Q: The target is the MftR C-terminal domain-containing protein from Streptomyces sp. NBC_00659.

Target sequence: MEADHQALLLRHRLMSSVPALRDRLMREERTNLDQLVNLLADRVGRSPDDFEVRLAAAAVNAAFAQAAQYWLDRDCAPQLPDLMELAMDRIKGVLAF

Starting minibinder: SLFEKMVKSIKKLAKEIKKIIEKNKSFTEKEKKIYKKQVDNLAKLYIKVGKYMFKFINELFGGDDDDEALEKLAK

Predicted starting complex, target first:
Amino acid sequence: MEADHQALLLRHRLMSSVPALRDRLMREERTNLDQLVNLLADRVGRSPDDFEVRLAAAAVNAAFAQAAQYWLDRDCAPQLPDLMELAMDRIKGVLAF
Amino acid sequence: SLFEKMVKSIKKLAKEIKKIIEKNKSFTEKEKKIYKKQVDNLAKLYIKVGKYMFKFINELFGGDDDDEALEKLAK
Repeated sequence: MEADHQALLLRHRLMSSVPALRDRLMREERTNLDQLVNLLADRVGRSPDDFEVRLAAAAVNAAFAQAAQYWLDRDCAPQLPDLMELAMDRIKGVLAF
Repeated sequence: SLFEKMVKSIKKLAKEIKKIIEKNKSFTEKEKKIYKKQVDNLAKLYIKVGKYMFKFINELFGGDDDDEALEKLAK
């Protein structure tokens, strides 16, 4: 808890004061989304250009990003695993294929 | 496996971030040591997040070729 809190405050400080770090993290986010689109496309037997596949990938990515951001903003409470499970539970119905 | 590729990618990113921290002129050497350790803690956290993501994907869309890797990392 304490170590995780300080690490996340550090992330915020580094993002705001080290432009090269921000650029690297933004590129990583793009790569991760593209990989998730390709994974989902493969799993459901569709093209990575399929609108519904891309929508599902974006929803999964947004759910995880929101859970992490909410956790950061609330001083690491509630616990991150609980936020992850809640986010996924809330969106799984819209990810049906 | 794609989960193993994601773990490798997170570890590579952590290494690159530590290099950026080391080159930052505004940080003292004591601060650089602390920040690099905290980057490692963040990497472990994001690997855990990835585990939940792949577990979720496997439950909804099928596929279990990552389940054994996920079990190992839970320990």

A: All structures and binding outcomes here come from computed models of the complex, not from measurements.

Q: The first mutant changes the binder's L to Y at position 13 and Y to M at position 52. L13, in helix 1, touches target R24, L25 and E28; Y52, in helix 2, touches target P81 and E85. Could this tighten the hold?

A: No, the predicted hold stays similar. Y13 hydrogen-bonds to target E28 and M52 adds target M84 and M88, but the pose shifts and binder S9 loses its bond to E28. Gains and losses may cancel, and the starting design remains the incumbent.

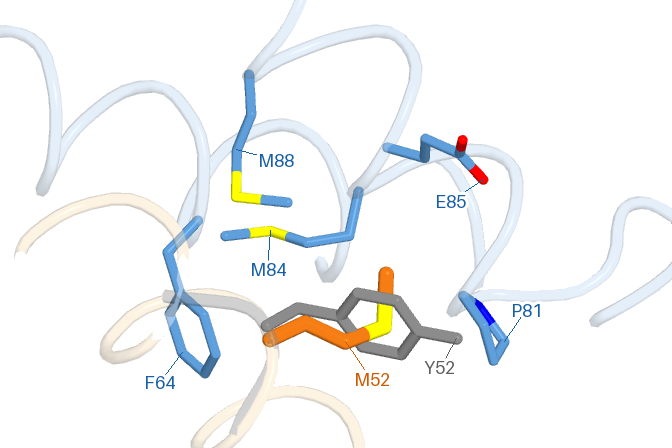
Y to M at position 52 near target P81, M84, E85 and M88, with the old side chain gray, the new orange and target residues blue. Only one of the repeated predictions is pictured each time, with dashes for its possible hydrogen bonds; a bond that most other predictions lack is treated as absent in the text.

Q: Would N to L at position 24 and G to S at position 63 alter binding? These loop residues graze target V18 and R43, respectively.

A: Yes, predicted binding weakens. No reliable pose emerges, so contacts cannot explain why.

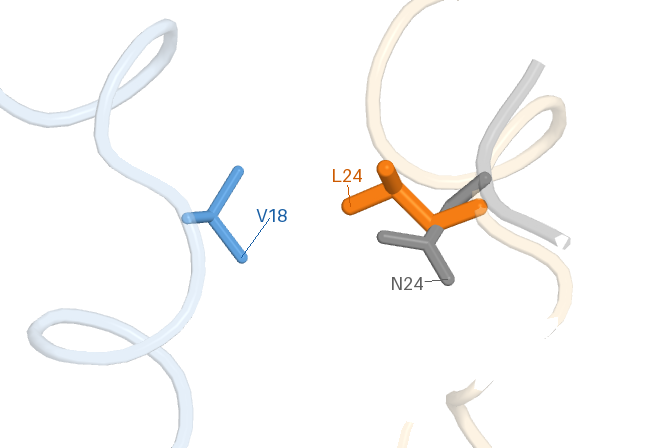
N to L at position 24, near target V18.

Q: Take L to Y at position 13, L to F at position 42 and M to K at position 53. Binder L42 touches target A7, L8 and R11; M53 touches target L36, V60 and F64. Do you agree this binds better?

A: I disagree; it is predicted to be about equal. Y13 keeps leucine's partners and F42 keeps only target R11. K53 retains target V60 and F64 and hydrogen-bonds to N61, which may help accommodate its charge.

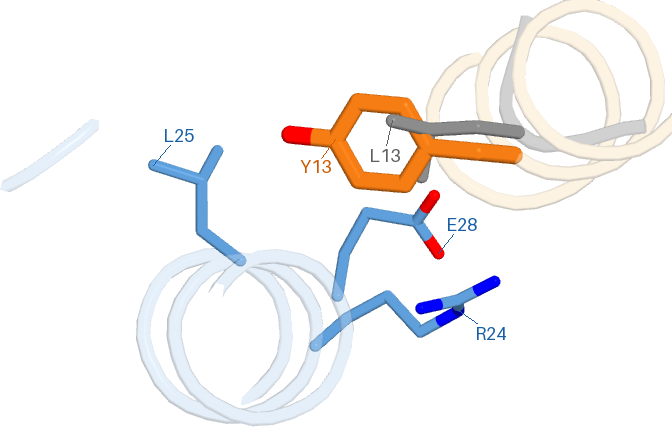
L to Y at position 13, beside target R24, L25 and E28.

Q: Binder K48 grazes target P81, and I57 rests on target L39 and L40. True or false: K to W at position 48 with I to E at position 57 binds less tightly.

A: True, by prediction, and the pose is uncertain. A carboxylate against two leucines is a plausible cost, but neither mutation is isolated.

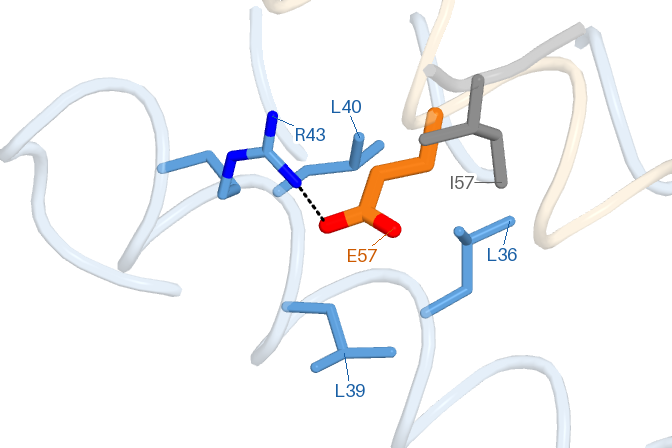
I to E at position 57, among target L36, L39, L40 and R43.

Q: Does binding get worse or better with F to Y at positions 54 and 56? F54 touches target L39; F56 touches target M88, K92 and L95.

A: Most likely neither, the models say. Y54 keeps its contact, while Y56 trades target K92 and L95 for E85. Both hydroxyls seem tolerated.

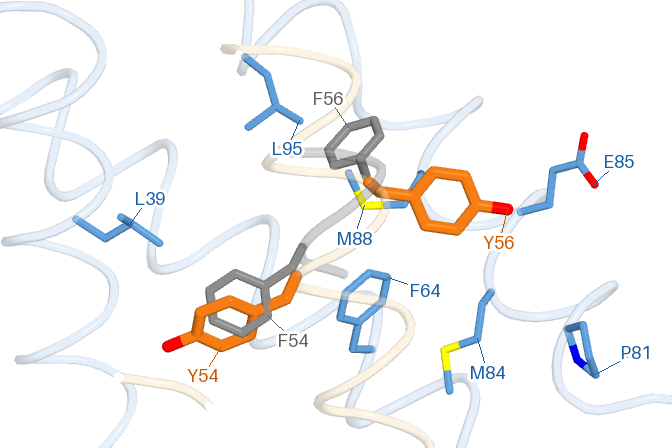
F to Y at positions 54 and 56, with target L39, E85, M88 and L95.

Q: Could L to D at position 42 and K to D at position 75 tighten the hold? L42 lies against target A7, L8 and R11; the terminal K75 has no steady partner.

A: Yes, the predicted hold is tighter, and this becomes the incumbent. D42 forms a salt bridge with target R11, while D75 stays unengaged. Charge pairing is the likeliest reason, though the mutations come together.

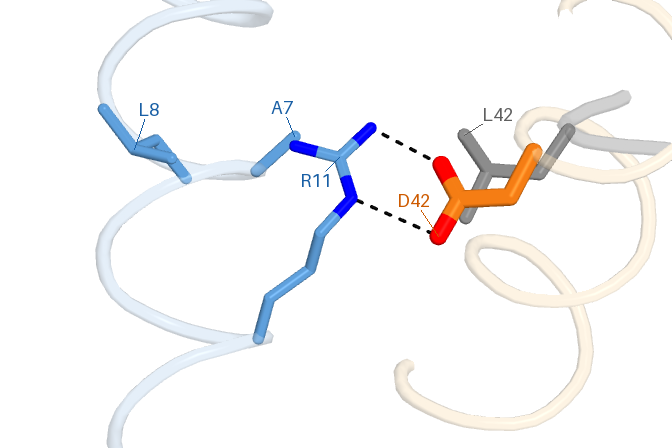
L to D at position 42, beside target A7, L8 and R11.

Q: Would I to M at position 17 and F to V at position 56 make a difference? I17 touches target L21 and L25; F56 still meets target M88, K92 and L95.

A: Essentially none is predicted. M17 keeps both leucines and V56 keeps only M88. The contacts do not explain why that loss is tolerated.

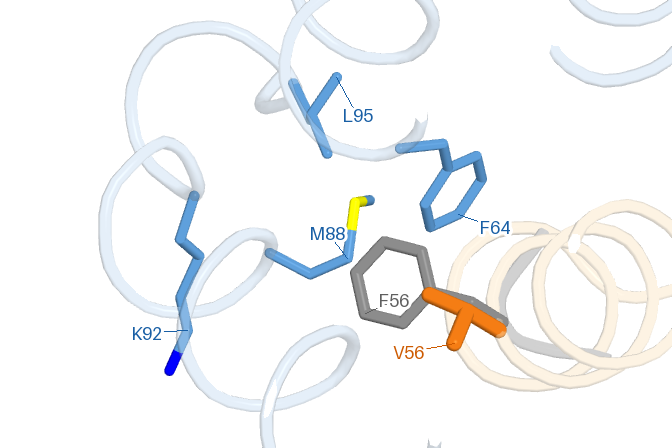
F to V at position 56, near target M88, K92 and L95.

Q: Consider E to H at position 16, Q to F at position 38, K to R at position 48 and Y to F at position 52. On the target, these respectively salt-bridge R24, touch A7, graze L80, and touch P81 and M84. A better binder: agree or disagree?

A: Disagree; predicted binding is worse. F38 meets target R11, R48 stays marginal and F52 keeps its partners. H16 touches target R24 without the salt bridge, a plausible source of the loss.

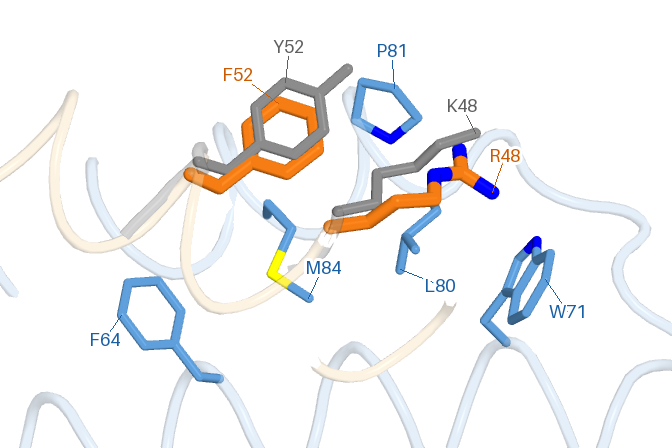
Y to F at position 52 and K to R at position 48, near target W71, L80, P81 and M84.

Q: Binder loop residue F27 lies on target L14, S17 and V18. True or false: F to Y at position 27 with F to L at position 56 weakens binding.

A: True in the models. Y27 keeps its partners and hydrogen-bonds to target S17; L56 exchanges target L95 for F64. The cause is unclear, since the even smaller valine is tolerated at 56.

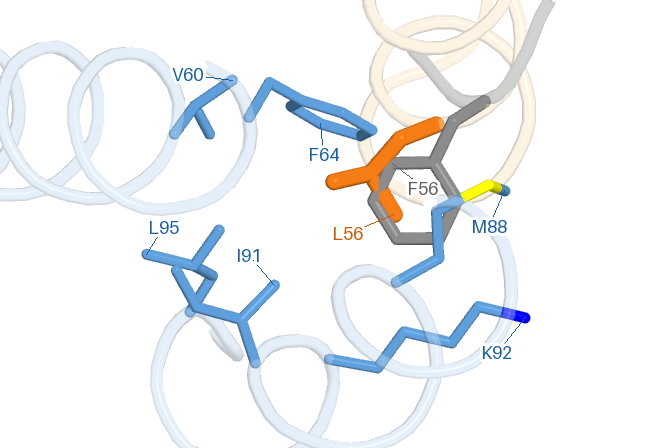
F to L at position 56, among target F64, M88, K92 and L95.

Q: Next come I to Q at position 17, F to H at position 27, L to M at position 60 and F to M at position 61. L60 touches target L95; F61 touches target L40, V44, L95 and F97. Worse or better?

A: Neither is expected. On the target, Q17 keeps L21 and L25, H27 hydrogen-bonds to S17, M60 adds K92 and M61 loses only F97. Methionine probably preserves enough nonpolar packing.

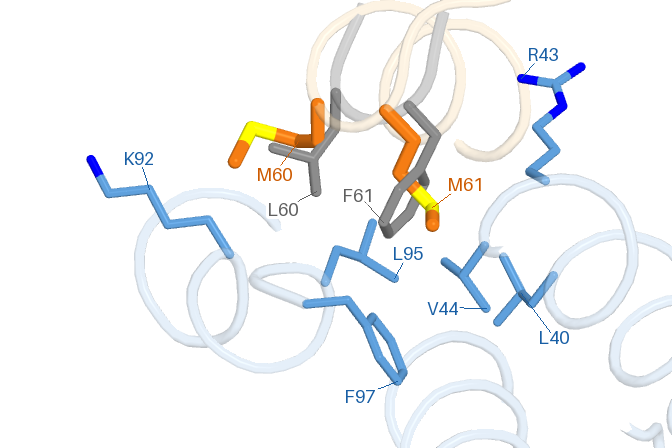
F to M at position 61 and L to M at position 60, near target L40, V44, K92, L95 and F97.

Q: Could L to F at position 2, Y to Q at position 46, G to Q at position 50 and L to K at position 60 strengthen the hold? L2 touches target L39, L60 touches target L95, and the others lack steady contacts.

A: Yes, the modelled hold tightens, making a new incumbent. F2 spans target Q35, L36 and L39, K60 keeps L95, and neither glutamine engages steadily. The ring's broader packing may help, although it is not tested alone.

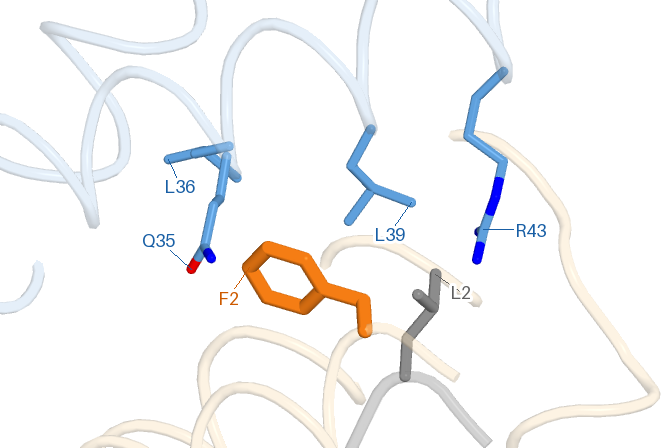
L to F at position 2, beside target Q35, L36 and L39.

Q: Would L to K at position 13, Y to Q at position 35 and I to W at position 57 change binding? On the target, L13 touches R24, L25 and E28; Y35 touches L10 and L14 and hydrogen-bonds to R13; I57 touches L39.

A: Yes, it is predicted to weaken. K13 keeps only target L25, and Q35 only target L10, bonding to its backbone. W57 adds target L36, L40 and V60, but binder F2 and F61 each lose a contact, perhaps through crowding.

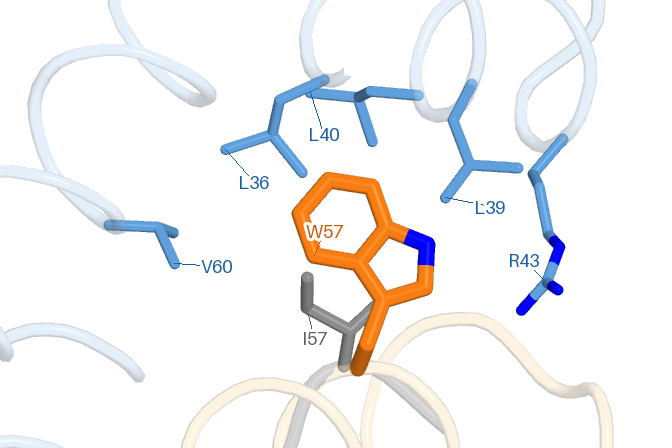
I to W at position 57, among target L36, L39, L40 and V60.

Q: Now take Y to V at position 35 and M to A at position 53. Y35 has those same partners, and M53 meets target L36, V60 and F64. Agree or disagree that this beats the incumbent?

A: Agree; predicted binding is far better, and both mutations carry forward. V35 keeps only target L10 and A53 only target L36, while binder F2 moves onto target N38 and D42. Smaller side chains may let the helices settle more favorably, but the contacts do not explain so large a gain.

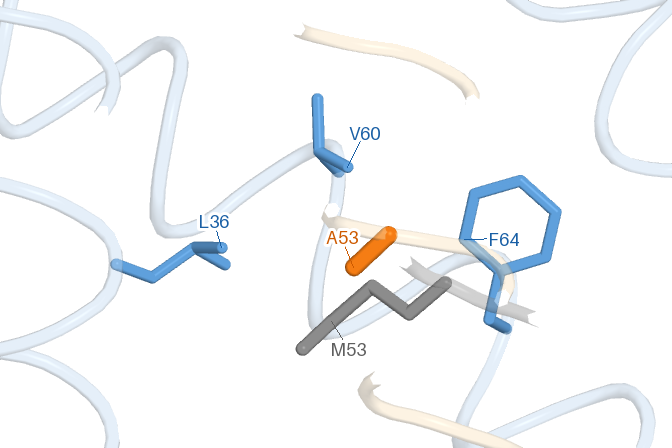
M to A at position 53, facing target L36, V60 and F64.

Q: True or false: K to E at position 15, I to R at position 17 and Q to Y at position 38 loosen binding. K15 has no steady partner, I17 touches target L21 and Q38 touches target A7.

A: True, as modelled. E15 stays unengaged, R17 salt-bridges target E28, and Y38 lies against target L8, R11 and M15 and hydrogen-bonds to H12. Binder S9 switches from target E28 to Q35, so new contacts may displace existing ones.

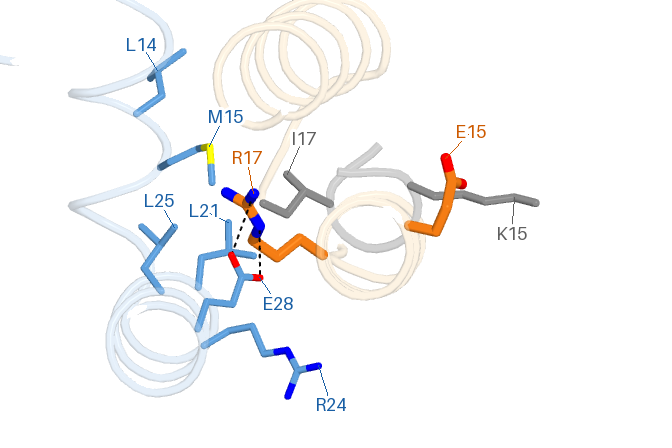
I to R at position 17 and K to E at position 15, with target L21, R24, L25 and E28.

Q: Is binding worse or better with V to A at position 35, V to D at position 49, Y to L at position 52 and A to R at position 53? On the target, V35 touches L10, V49 touches F64 and A65, Y52 touches F64 and M84, and A53 touches L36.

A: Far worse, by prediction. A35 disengages, D49 and L52 leave target F64, and R53 leans on it. Aspartate facing a nonpolar patch is the chief suspect, because burying its charge is costly, though the others may contribute.

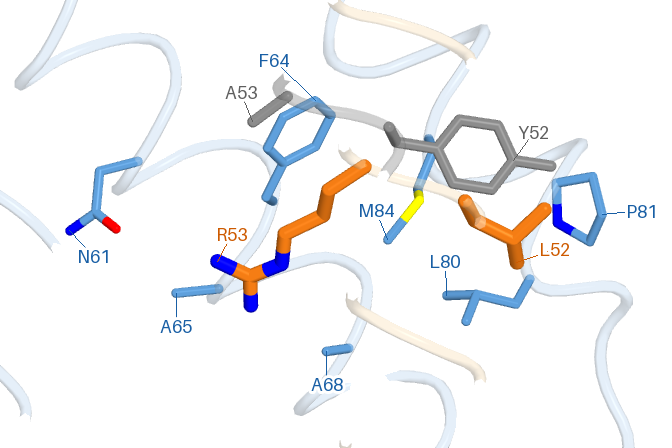
Y to L at position 52 and A to R at position 53, near target F64, L80, P81 and M84.

Q: Could just I to R at position 17 and Q to Y at position 38, beside target L21 and A7, tighten the hold?

A: No, the predicted hold is looser. R17 again pairs with target E28, binder S9 again loses that partner, and Y38 hydrogen-bonds to target R11. The pair is unfavorable without the mutation at 15, though either member could be responsible.

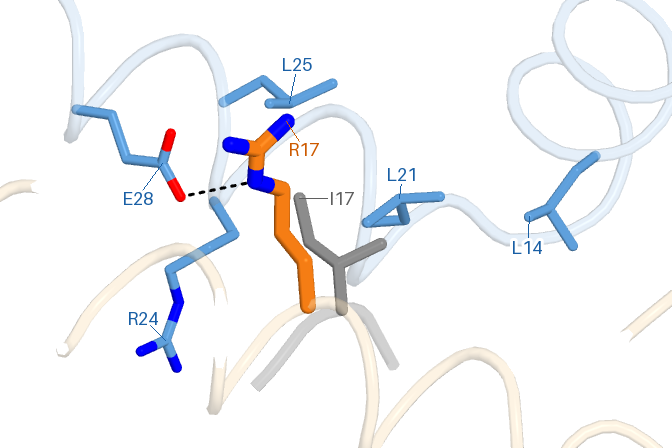
I to R at position 17, beside target L21, L25 and E28.

Q: Would L to G at position 13, V to Y at position 35, F to Y at position 54 and K to Q at position 60 bind differently? On the target, L13 touches R24 and E28, V35 touches L10, F54 touches L36 and L39, and K60 bonds to the backbone of K92 and L95.

A: Essentially no differently, in the models. Y35 regains target L14 and R13, Y54 keeps its leucines, and G13 and Q60 make only glancing contact. These effects may offset each other.

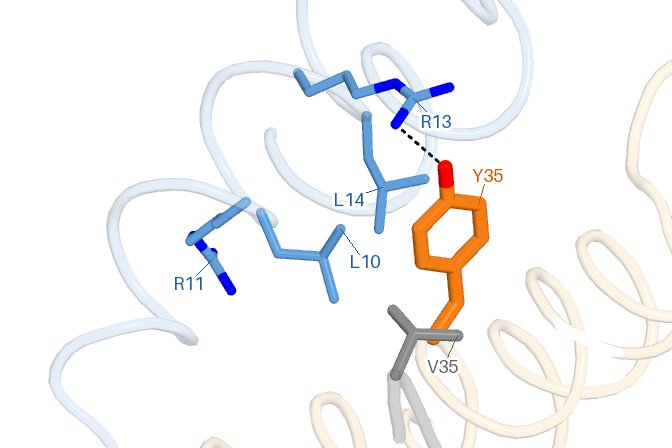
V to Y at position 35, near target L10, R13 and L14.

Q: Binder M6 touches target N32 and Q35, with a backbone hydrogen bond to the latter. Do you agree that M to A at position 6, L to G at position 13 and F to Y at position 54 improve on the incumbent?

A: I agree; predicted binding improves, and all three are kept. A6 and G13 hardly reach the target, Y54 keeps target L36 and L39, and binder F2 gains target R43. Less bulk on helix 1 may improve its seating, though no mutation is isolated.

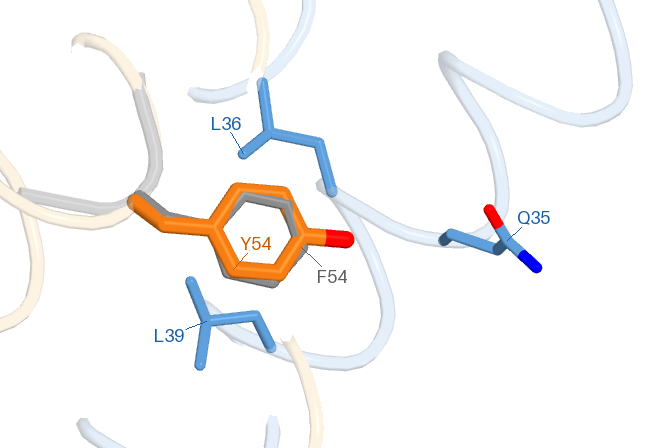
F to Y at position 54, beside target Q35, L36 and L39.

Q: Binder E31 touches target L10 and salt-bridges R13; D66, in helix 3, salt-bridges target R43. True or false: E to D at position 31 with D to E at position 66 binds less tightly.

A: False; computed binding is roughly equal, so the incumbent stays. Both bridges disappear, but a new one between binder K55 and target E85 may compensate.

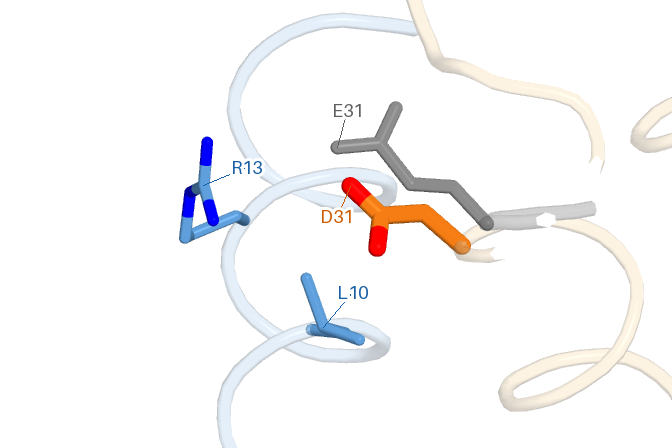
E to D at position 31, near target L10 and R13.

Q: Which design is best overall?

A: This one, with a confidently modelled interface and far better predicted binding than the start: SFFEKAVKSIKKGAKEIKKIIEKNKSFTEKEKKIVKKQVDNDAKLQIKVQKYAYKFINEKFGGDDDDEALEKLAD

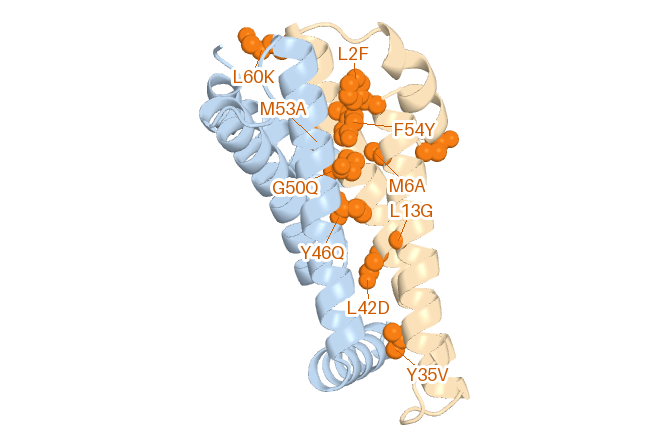
The final complex, with the target pale blue, the binder pale orange and side chains that differ from the start as orange spheres.

Q: What does this target want from a binder?

A: The predictions favor a largely nonpolar helix 2 face. Binder V49, Y52, A53 and F56 surround target F64, while Y54, I57 and F61 cover target L36, L39, L40 and L95, with aromatic F2 from helix 1 alongside. Around that core, acidic side chains meet target arginines: D42 with R11, E16 with R24, E31 with R13, and D65 and D66 with R43, although the bridges from 31 and 66 appear replaceable.

They also favor small side chains in combination, at binder positions 35 and 53 and at 6 and 13. They disfavor mutants with acids at 49 or 57, tryptophan at 57, histidine at 16, or arginine at 17 with tyrosine at 38. These lessons all come from grouped mutations, and together they suggest that overall fit matters more than added contacts.